# Shaping a nanobody against phosphoribosylformylglycinamidine synthase

The target is a phosphoribosylformylglycinamidine synthase from Streptosporangiaceae, or possibly one domain of it.

Target sequence: MLIQLTMRKAHGLPMPGSPVDGIRIMALLPSRWHKDLTQATGDIVIRVRTDESTTTAQVRAVVTEILTNPEVDNWELVTCRTLLAKNHEEDAAEGGNQ

Starting nanobody: QVQLVESGGGLVQAGGSLRLSCAASGFTGSVNDSGWYRQAPGKQRELVAAIISDGRTVYADFVEGRFTISRGNAKNTVYLQMNSLSVEDTAVYYCATAIKPPGLSPPGYWGQGTQVTVSS

Here is the predicted structure of the unmutated complex.
Amino acid sequence: MLIQLTMRKAHGLPMPGSPVDGIRIMALLPSRWHKDLTQATGDIVIRVRTDESTTTAQVRAVVTEILTNPEVDNWELVTCRTLLAKNHEEDAAEGGNQ
Amino acid sequence: QVQLVESGGGLVQAGGSLRLSCAASGFTGSVNDSGWYRQAPGKQRELVAAIISDGRTVYADFVEGRFTISRGNAKNTVYLQMNSLSVEDTAVYYCATAIKPPGLSPPGYWGQGTQVTVSS
Repeated sequence: MLIQLTMRKAHGLPMPGSPVDGIRIMALLPSRWHKDLTQATGDIVIRVRTDESTTTAQVRAVVTEILTNPEVDNWELVTCRTLLAKNHEEDAAEGGNQ
Repeated sequence: QVQLVESGGGLVQAGGSLRLSCAASGFTGSVNDSGWYRQAPGKQRELVAAIISDGRTVYADFVEGRFTISRGNAKNTVYLQMNSLSVEDTAVYYCATAIKPPGLSPPGYWGQGTQVTVSS
């Protein structure tokens, strides 16, 4: 399953992100997931490939826990979307509503 | 005070190799999480490779096993060994690093970049 994570600085104003924050978040993700940091300036965007048994909700829960780490707790998960051929956005419906 | 100086870029023929270096200075402590990024004209800056404080490495998919990131012994230097270069690797390459301990403010630092040009 391919999932796209979008994270944004928690402050009210857009601020340039650290060039290493995306790397730190990548390092905290489970090592079994294949990961690609596709955007590291502004919002942080990471694409994650998981096995078939891992759900979008499980990925969201893992990332939410990671963003409690003091080194990266300035970041909020804005979206967590499954990138399937036809239904990219359906499994991420809860991401924006918490 | 913190300075990142990239070197090792230049012109190289396709199939060739280059070794990029990033020397960090102007601080007490050690280099922490580090990475190499690149930016071609008209494109977004993209991660090439990263090395975490615990020694783990991360590579972008387009690297395809051709590049190796490493850290120098006892020195505040990060390397990118680039082999089997192709025209698509032409870009400005930027070093980025954090410092441990970080001090009060800075989350991380960019270098000024080094040009890599691959000719056919």

The site on the target comprises a helical face (V20, I23, R24, M26, A27), strand residues (H34, D36, L37, T38, Q39) and loop residues (S18, P19, A40, T41). Numbering runs sequentially along each chain and follows no antibody scheme.

All structures here are predicted, and every binding outcome is computed from them rather than measured. Each variant carries substitutions in the nanobody and is compared with its parent, the best design so far.

## 1. D33Q

In the nanobody's CDR1, D33 forms a salt bridge with target R24 but also lies near the like-charged E71. What happens when neutral glutamine replaces it?

Prediction: The variant is predicted to bind worse, and the starting design remains the parent. No reliable pose emerges, so the loss of the salt bridge is only a possible explanation.

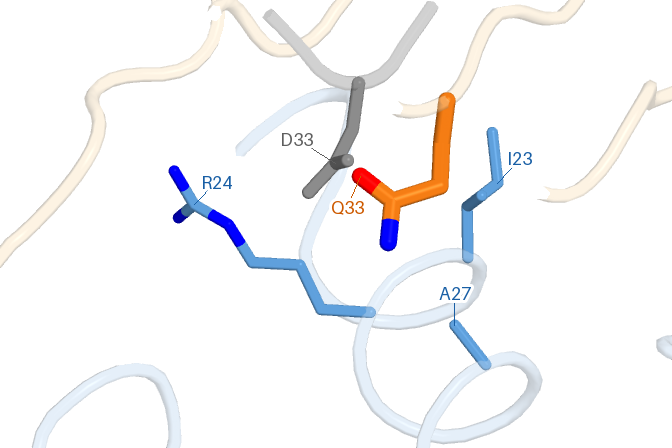
D33Q is shown near target I23, R24 and A27, with the old side chain gray, the new one orange and target residues blue. Here and below, any dashes link polar atoms that lie close in one sampled model; the text goes by what most predictions agree on, which may be fewer bonds.

## 2. N32T and D33P

Nanobody N32 only grazes target R24, the arginine that D33 pairs with. How do threonine and proline fare at these CDR1 positions?

Prediction: Predicted binding is essentially unchanged, so the parent stays. T32 makes no consistent contact, while P33 rests against target V20 and I23. Nonpolar packing may make up for the missing salt bridge, although the two substitutions cannot be separated.

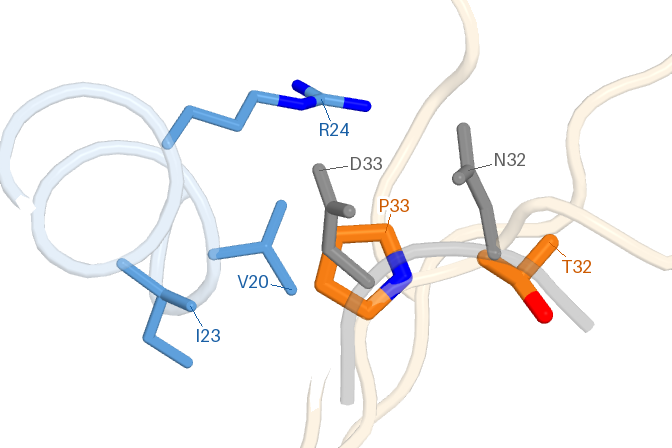
D33P and N32T are shown with target V20, I23 and R24.

## 3. D33I and I52L

D33 pairs with target R24, while I52 in CDR2 lies against target I23 and A27. What follows from isoleucine at 33 and leucine at 52?

Prediction: Predicted binding is stronger, and both substitutions are carried forward. I33 packs against target V20, I23 and R24, whereas L52 only brushes I23 and A27. Nanobody D61 gains a backbone hydrogen bond to target D36, while Y37 and R56 lose their packing on target I23 and A27, respectively. Isoleucine plausibly suits the nonpolar helix face, including the hydrocarbon part of the arginine, but this pair alone cannot assign the credit.

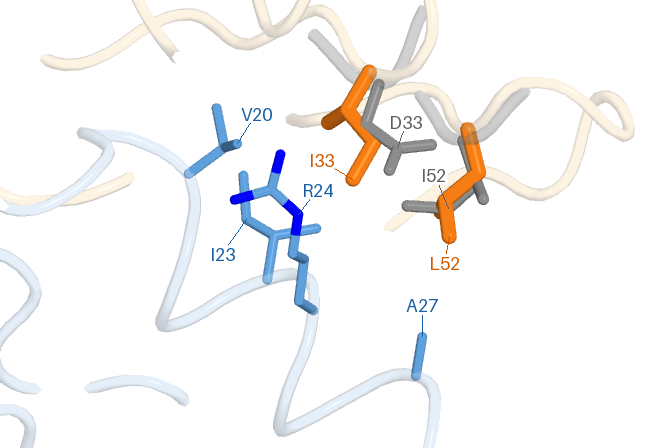
D33I and I52L are shown with target V20, I23, R24 and A27, with the old binder laid onto the new pose.

## 4. I33Y and G108Y

I33 now covers target V20, I23 and R24, and G108 in CDR3 lightly touches target S18 and P19. What does tyrosine do at both positions?

Prediction: Predicted binding is much weaker, and the parent is kept. The complex cannot be modelled with confidence. Two large rings may crowd the interface, but either could be responsible.

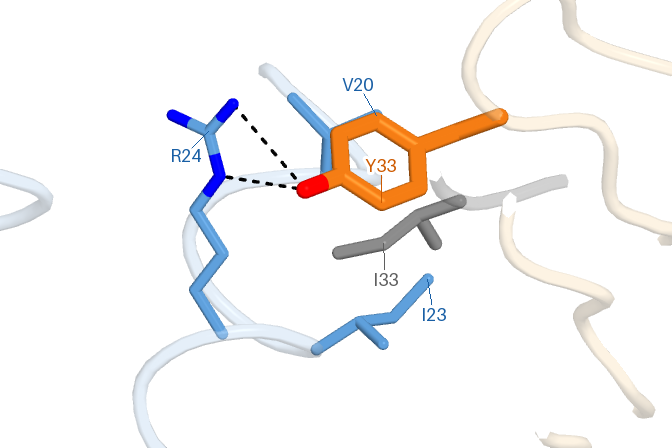
I33Y is shown beside target V20, I23 and R24.

## 5. G108T

G108 has only slight contact with target S18 and P19. How does the design respond to threonine here?

Prediction: The variant is predicted to bind far worse and is dropped. Yet T108 hydrogen-bonds to target S18 and packs against P19 and V20. Nanobody N32 also gains a hydrogen bond to target R24, while W110 loses its packing on target T41. These contacts do not explain so large a decline. Glycine may permit a CDR3 backbone shape that threonine resists.

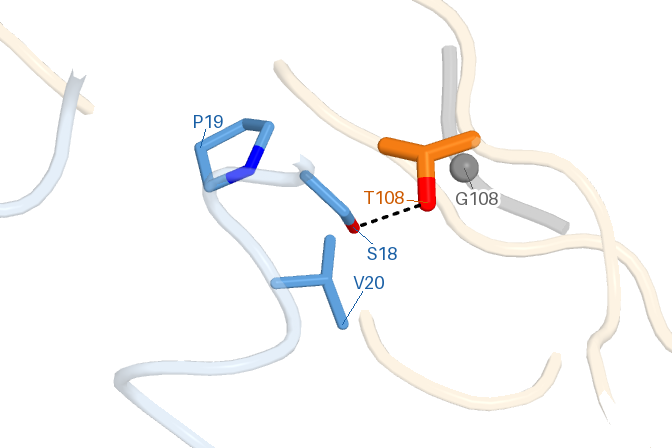
G108T is shown with target S18, P19 and V20.

## 6. A50S

A50 in CDR2 sets its methyl group against target I23. What is the effect of serine, which adds a hydroxyl?

Prediction: Predicted binding is sharply reduced, so alanine stays. There is no dependable pose to inspect. A likely cause is that the hydroxyl gives up water on binding and finds no hydrogen-bond partner on the target's isoleucine side chain.

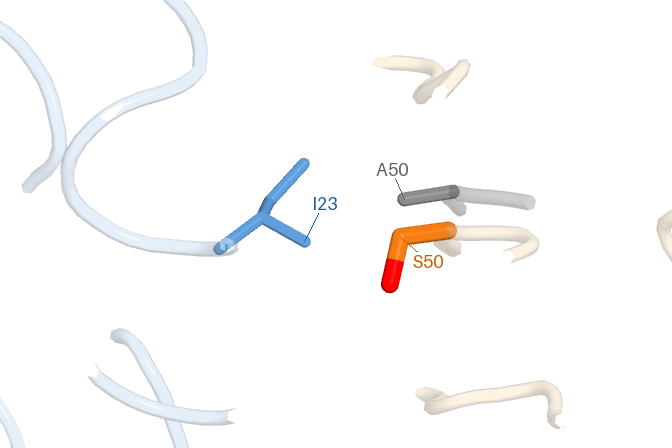
A50S is shown next to target I23.

## 7. I33Y and L52M

I33 contacts target V20, I23 and R24, while L52 skims target I23 and A27. How do tyrosine at 33 and flexible methionine at 52 compare?

Prediction: Predicted binding is far weaker, the pose is uncertain, and neither substitution is kept. Both variants containing Y33 fare very poorly, suggesting that the ring fits badly against the helix, though neither tests it alone.

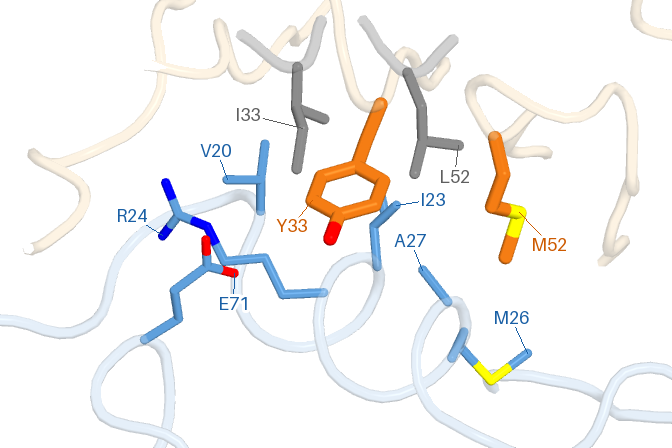
I33Y and L52M are shown with target V20, I23, R24, M26, A27 and E71.

## 8. I33D

I33 lies across target V20, I23 and R24. What happens if the original aspartate returns while L52 remains?

Prediction: The variant is predicted to bind worse, so I33 is retained. D33 packs only against target I23, with no salt bridge, and nanobody D61 loses its packing on target D36. This reversal isolates position 33: isoleucine contributes in its own right, probably by covering the nonpolar surface.

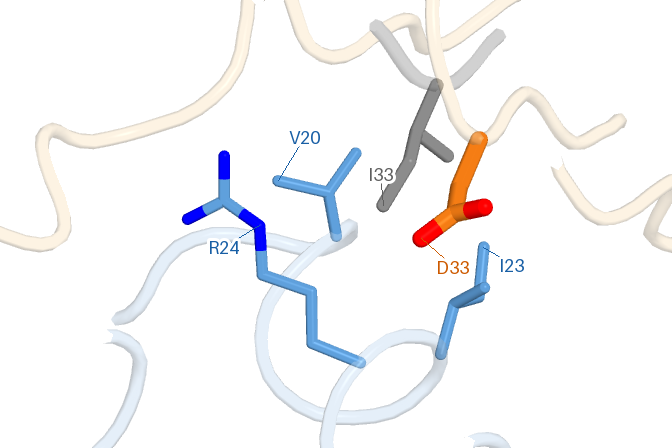
I33D is shown with target V20, I23 and R24.

## 9. I33L and P106D

I33 touches target V20, I23 and R24, and the backbone of P106 in CDR3 hydrogen-bonds to that same arginine. What comes of leucine at 33 with aspartate at 106?

Prediction: Predicted binding is greatly reduced, and the parent stands. L33 keeps target V20 and I23 but loses R24, which forms a salt bridge with D106. Nanobody Y37 gains packing on target I23, and W110 loses it on target T41. Leucine's different branching or the loss of proline's rigidity could be the cost.

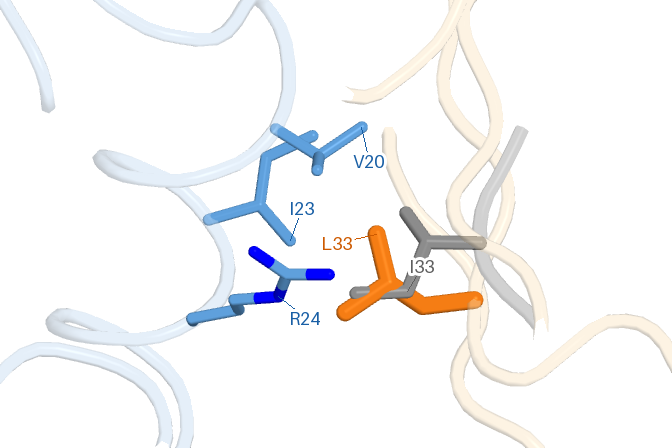
I33L is shown with target V20, I23 and R24.

## 10. I33D and G108A

I33 sits on target V20, I23 and R24, while G108 just reaches target S18 and P19. How does aspartate at 33 behave alongside alanine at 108?

Prediction: Predicted binding is weaker, and the pair is set aside. D33 forms a salt bridge with target R24, A108 packs against target P19 and V20, and nanobody Y37 meets target I23. The outcome resembles that of I33D alone, so these additions apparently do not compensate for losing isoleucine.

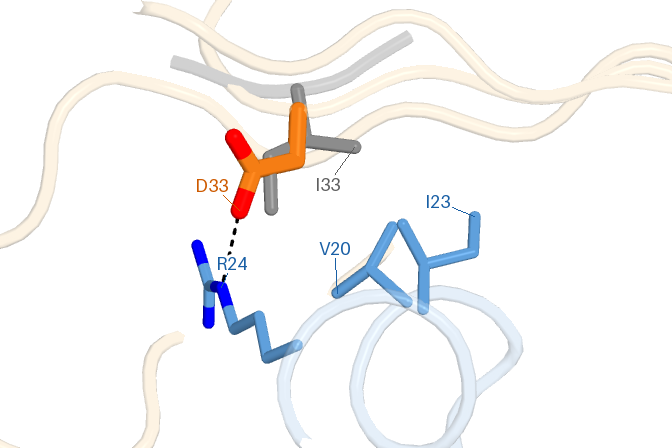
I33D is shown near target V20, I23 and R24.

## 11. V58I

V58 in CDR2 makes marginal contact with target M26. What difference does isoleucine, one carbon larger, make?

Prediction: Predicted binding is improved, and this variant becomes the parent. I58 now packs against target M26. The extra carbon probably closes a small gap between nonpolar side chains while preserving valine's branching near the backbone.

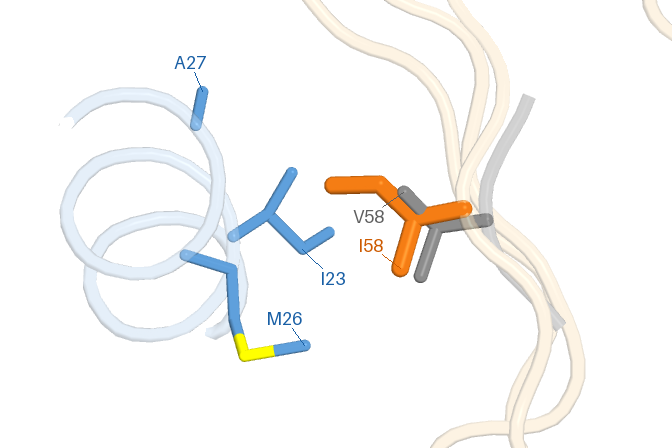
V58I is shown with target I23, M26 and A27.

## 12. L52F and Y109H

In this parent, L52 rests on target A27, and Y109 in CDR3 grazes target P19. What do phenylalanine at 52 and histidine at 109 bring?

Prediction: The variant is predicted to bind worse and is not kept. F52 packs against target I23 and A27, H109 still only grazes P19, and nanobody Q44 picks up target Q39. The contacts offer no clear explanation, though the rigid ring at 52 may be awkward to accommodate.

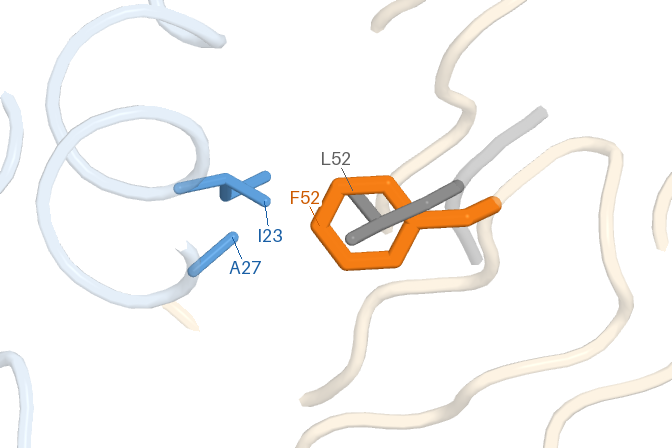
L52F is shown with target I23 and A27.

## 13. I58W and T97Y

I58 packs against target M26, and T97 in CDR3 lightly touches target V20. How do tryptophan and tyrosine perform in their places?

Prediction: Predicted binding is reduced, leaving the parent in place. W58 reaches target M26 and A27, while Y97 remains at the fringe of V20. Added bulk at either position may strain the fit.

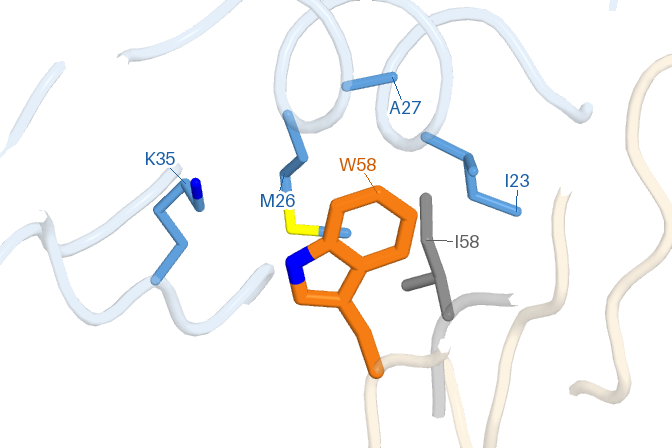
I58W is shown with target I23, M26, A27 and K35.

## 14. I58L and Y109H

I58 meets target M26, and Y109 brushes target P19. What results from leucine at 58 with histidine at 109?

Prediction: Predicted binding is about the same, and the parent is retained. L58 only skims target I23 and M26, and H109 has no persistent contact. A similarly sized aliphatic residue seems tolerable at 58. Histidine also seems tolerable at 109, which points tentatively to L52F as the liability in variant 12.

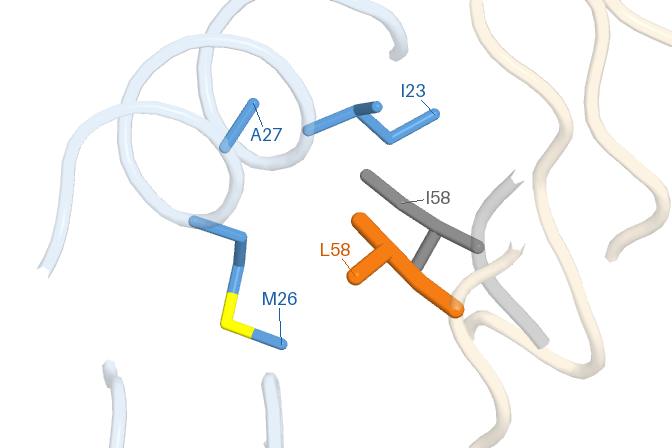
I58L is shown with target I23, M26 and A27.

## 15. N32E and P106E

N32 has no consistent target contact in this parent, while the P106 backbone hydrogen-bonds to target R24. What happens with glutamate at both positions?

Prediction: The variant is predicted to bind better, and both glutamates pass to the new parent. E32 forms a salt bridge with target R24, despite lying near target E71, and E106 touches R24 only lightly. Negative charge around the arginine may help when I33 is left in place, but neither substitution is isolated.

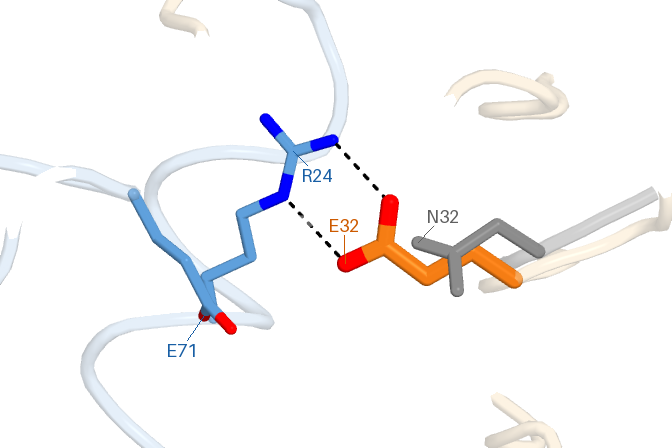
N32E is shown with target R24 and E71.

## 16. E106L and Y109I

E106 is in slight contact with target R24, as Y109 is with target P19. How do leucine at 106 and isoleucine at 109 affect the design?

Prediction: Predicted binding is effectively unchanged, so the parent stays. L106 hydrogen-bonds to target R24 through its backbone, I109 remains marginal at P19, and nanobody Y37 gains packing on target A40. The charge at 106 therefore appears dispensable in this parent.

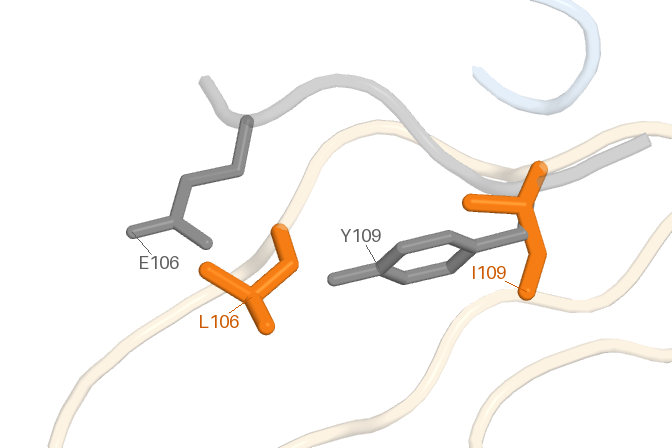
E106L and Y109I are shown, with no target residue close enough to be drawn.

## 17. I33P

I33 still packs against target V20, I23 and R24. What does proline do here, with E32 as its neighbor?

Prediction: Predicted binding is much weaker, and isoleucine stays. P33 keeps target V20 and R24 but loses I23. Nanobody Y37 gains target A40, Q44 packs against and hydrogen-bonds to target Q39, and E32 is no longer near target E71. Proline roughly matches aspartate in variant 2, alongside N32T, but isoleucine sets a higher bar. Its ring probably covers the helix less well and may constrain CDR1.

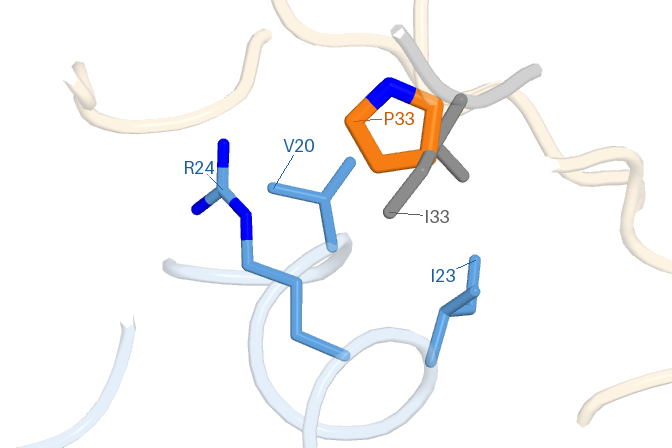
I33P is shown with target V20, I23 and R24.

## 18. P107E

P107 in CDR3 makes glancing contact with target S18. What follows when glutamate replaces it?

Prediction: Predicted binding is stronger, and the substitution is kept. E107 has no stable target contact, but the pose shifts. Nanobody Y37 packs against target A40, Q44 meets target Q39, and R45 forms a backbone-to-backbone hydrogen bond with target A40. E32 loses both its salt bridge to target R24 and its proximity to E71. The benefit seems indirect: removing proline may relax CDR3 and let the framework settle against the target.

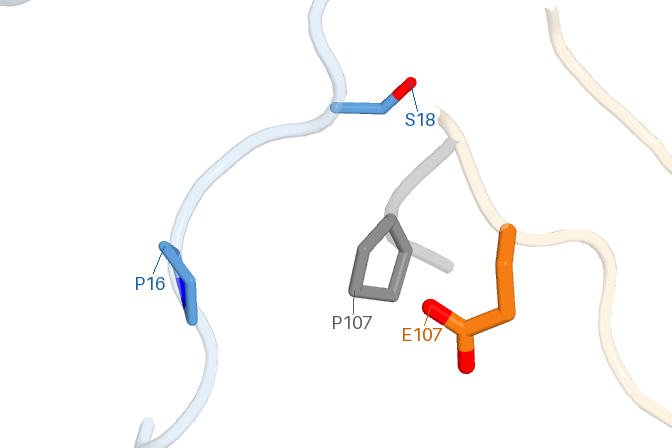
P107E is shown with target P16 and S18.

## The resulting design and what the target favors

Variant 18 is the best overall. It carries N32E, D33I, I52L, V58I, P106E and P107E, has a confidently modelled interface, and is predicted to bind far better than the start.

Final nanobody: QVQLVESGGGLVQAGGSLRLSCAASGFTGSVEISGWYRQAPGKQRELVAAILSDGRTIYADFVEGRFTISRGNAKNTVYLQMNSLSVEDTAVYYCATAIKPPGLSEEGYWGQGTQVTVSS

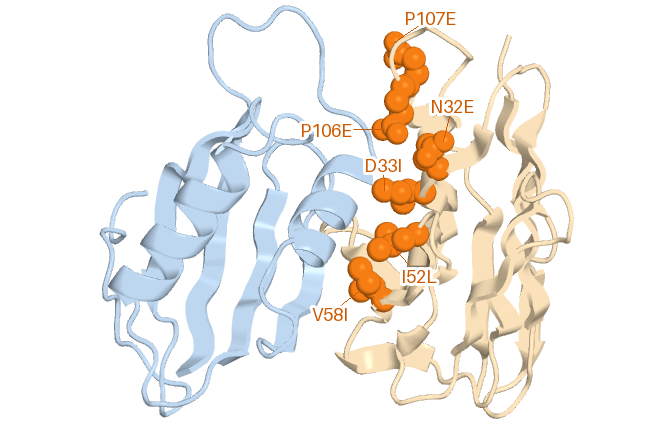
The whole final complex is shown with the target pale blue, the binder pale orange and the side chains that differ from the start as orange spheres.

The predictions favor closely fitted aliphatic side chains on the target's helix: isoleucine at nanobody position 33 against V20, I23 and R24, alanine at 50 against I23, and isoleucine, or perhaps leucine, at 58 against M26. Glutamates at 32 and 106 are favored as a pair, with E106 supplying the salt bridge to target R24 in the final model.

Unchanged nanobody residues carry the rest of the modelled interface, although no variant tests them. Y37, A96 and W110 surround target P19, and A98 meets target V20. Framework residues Q44, R45, E46, L47 and D61 line the target from D36 to T41, partly through backbone hydrogen bonds.

The predictions argue against aspartate, glutamine or proline at nanobody position 33, serine at 50, and threonine in place of G108. Large aromatic residues at 33, 52, 58, 97 and 108 also look unfavorable, though they appear only in paired substitutions. An extra hydrogen bond or salt bridge is no guarantee of stronger predicted binding, and the favored designs add charge while keeping the nonpolar fit on the helix.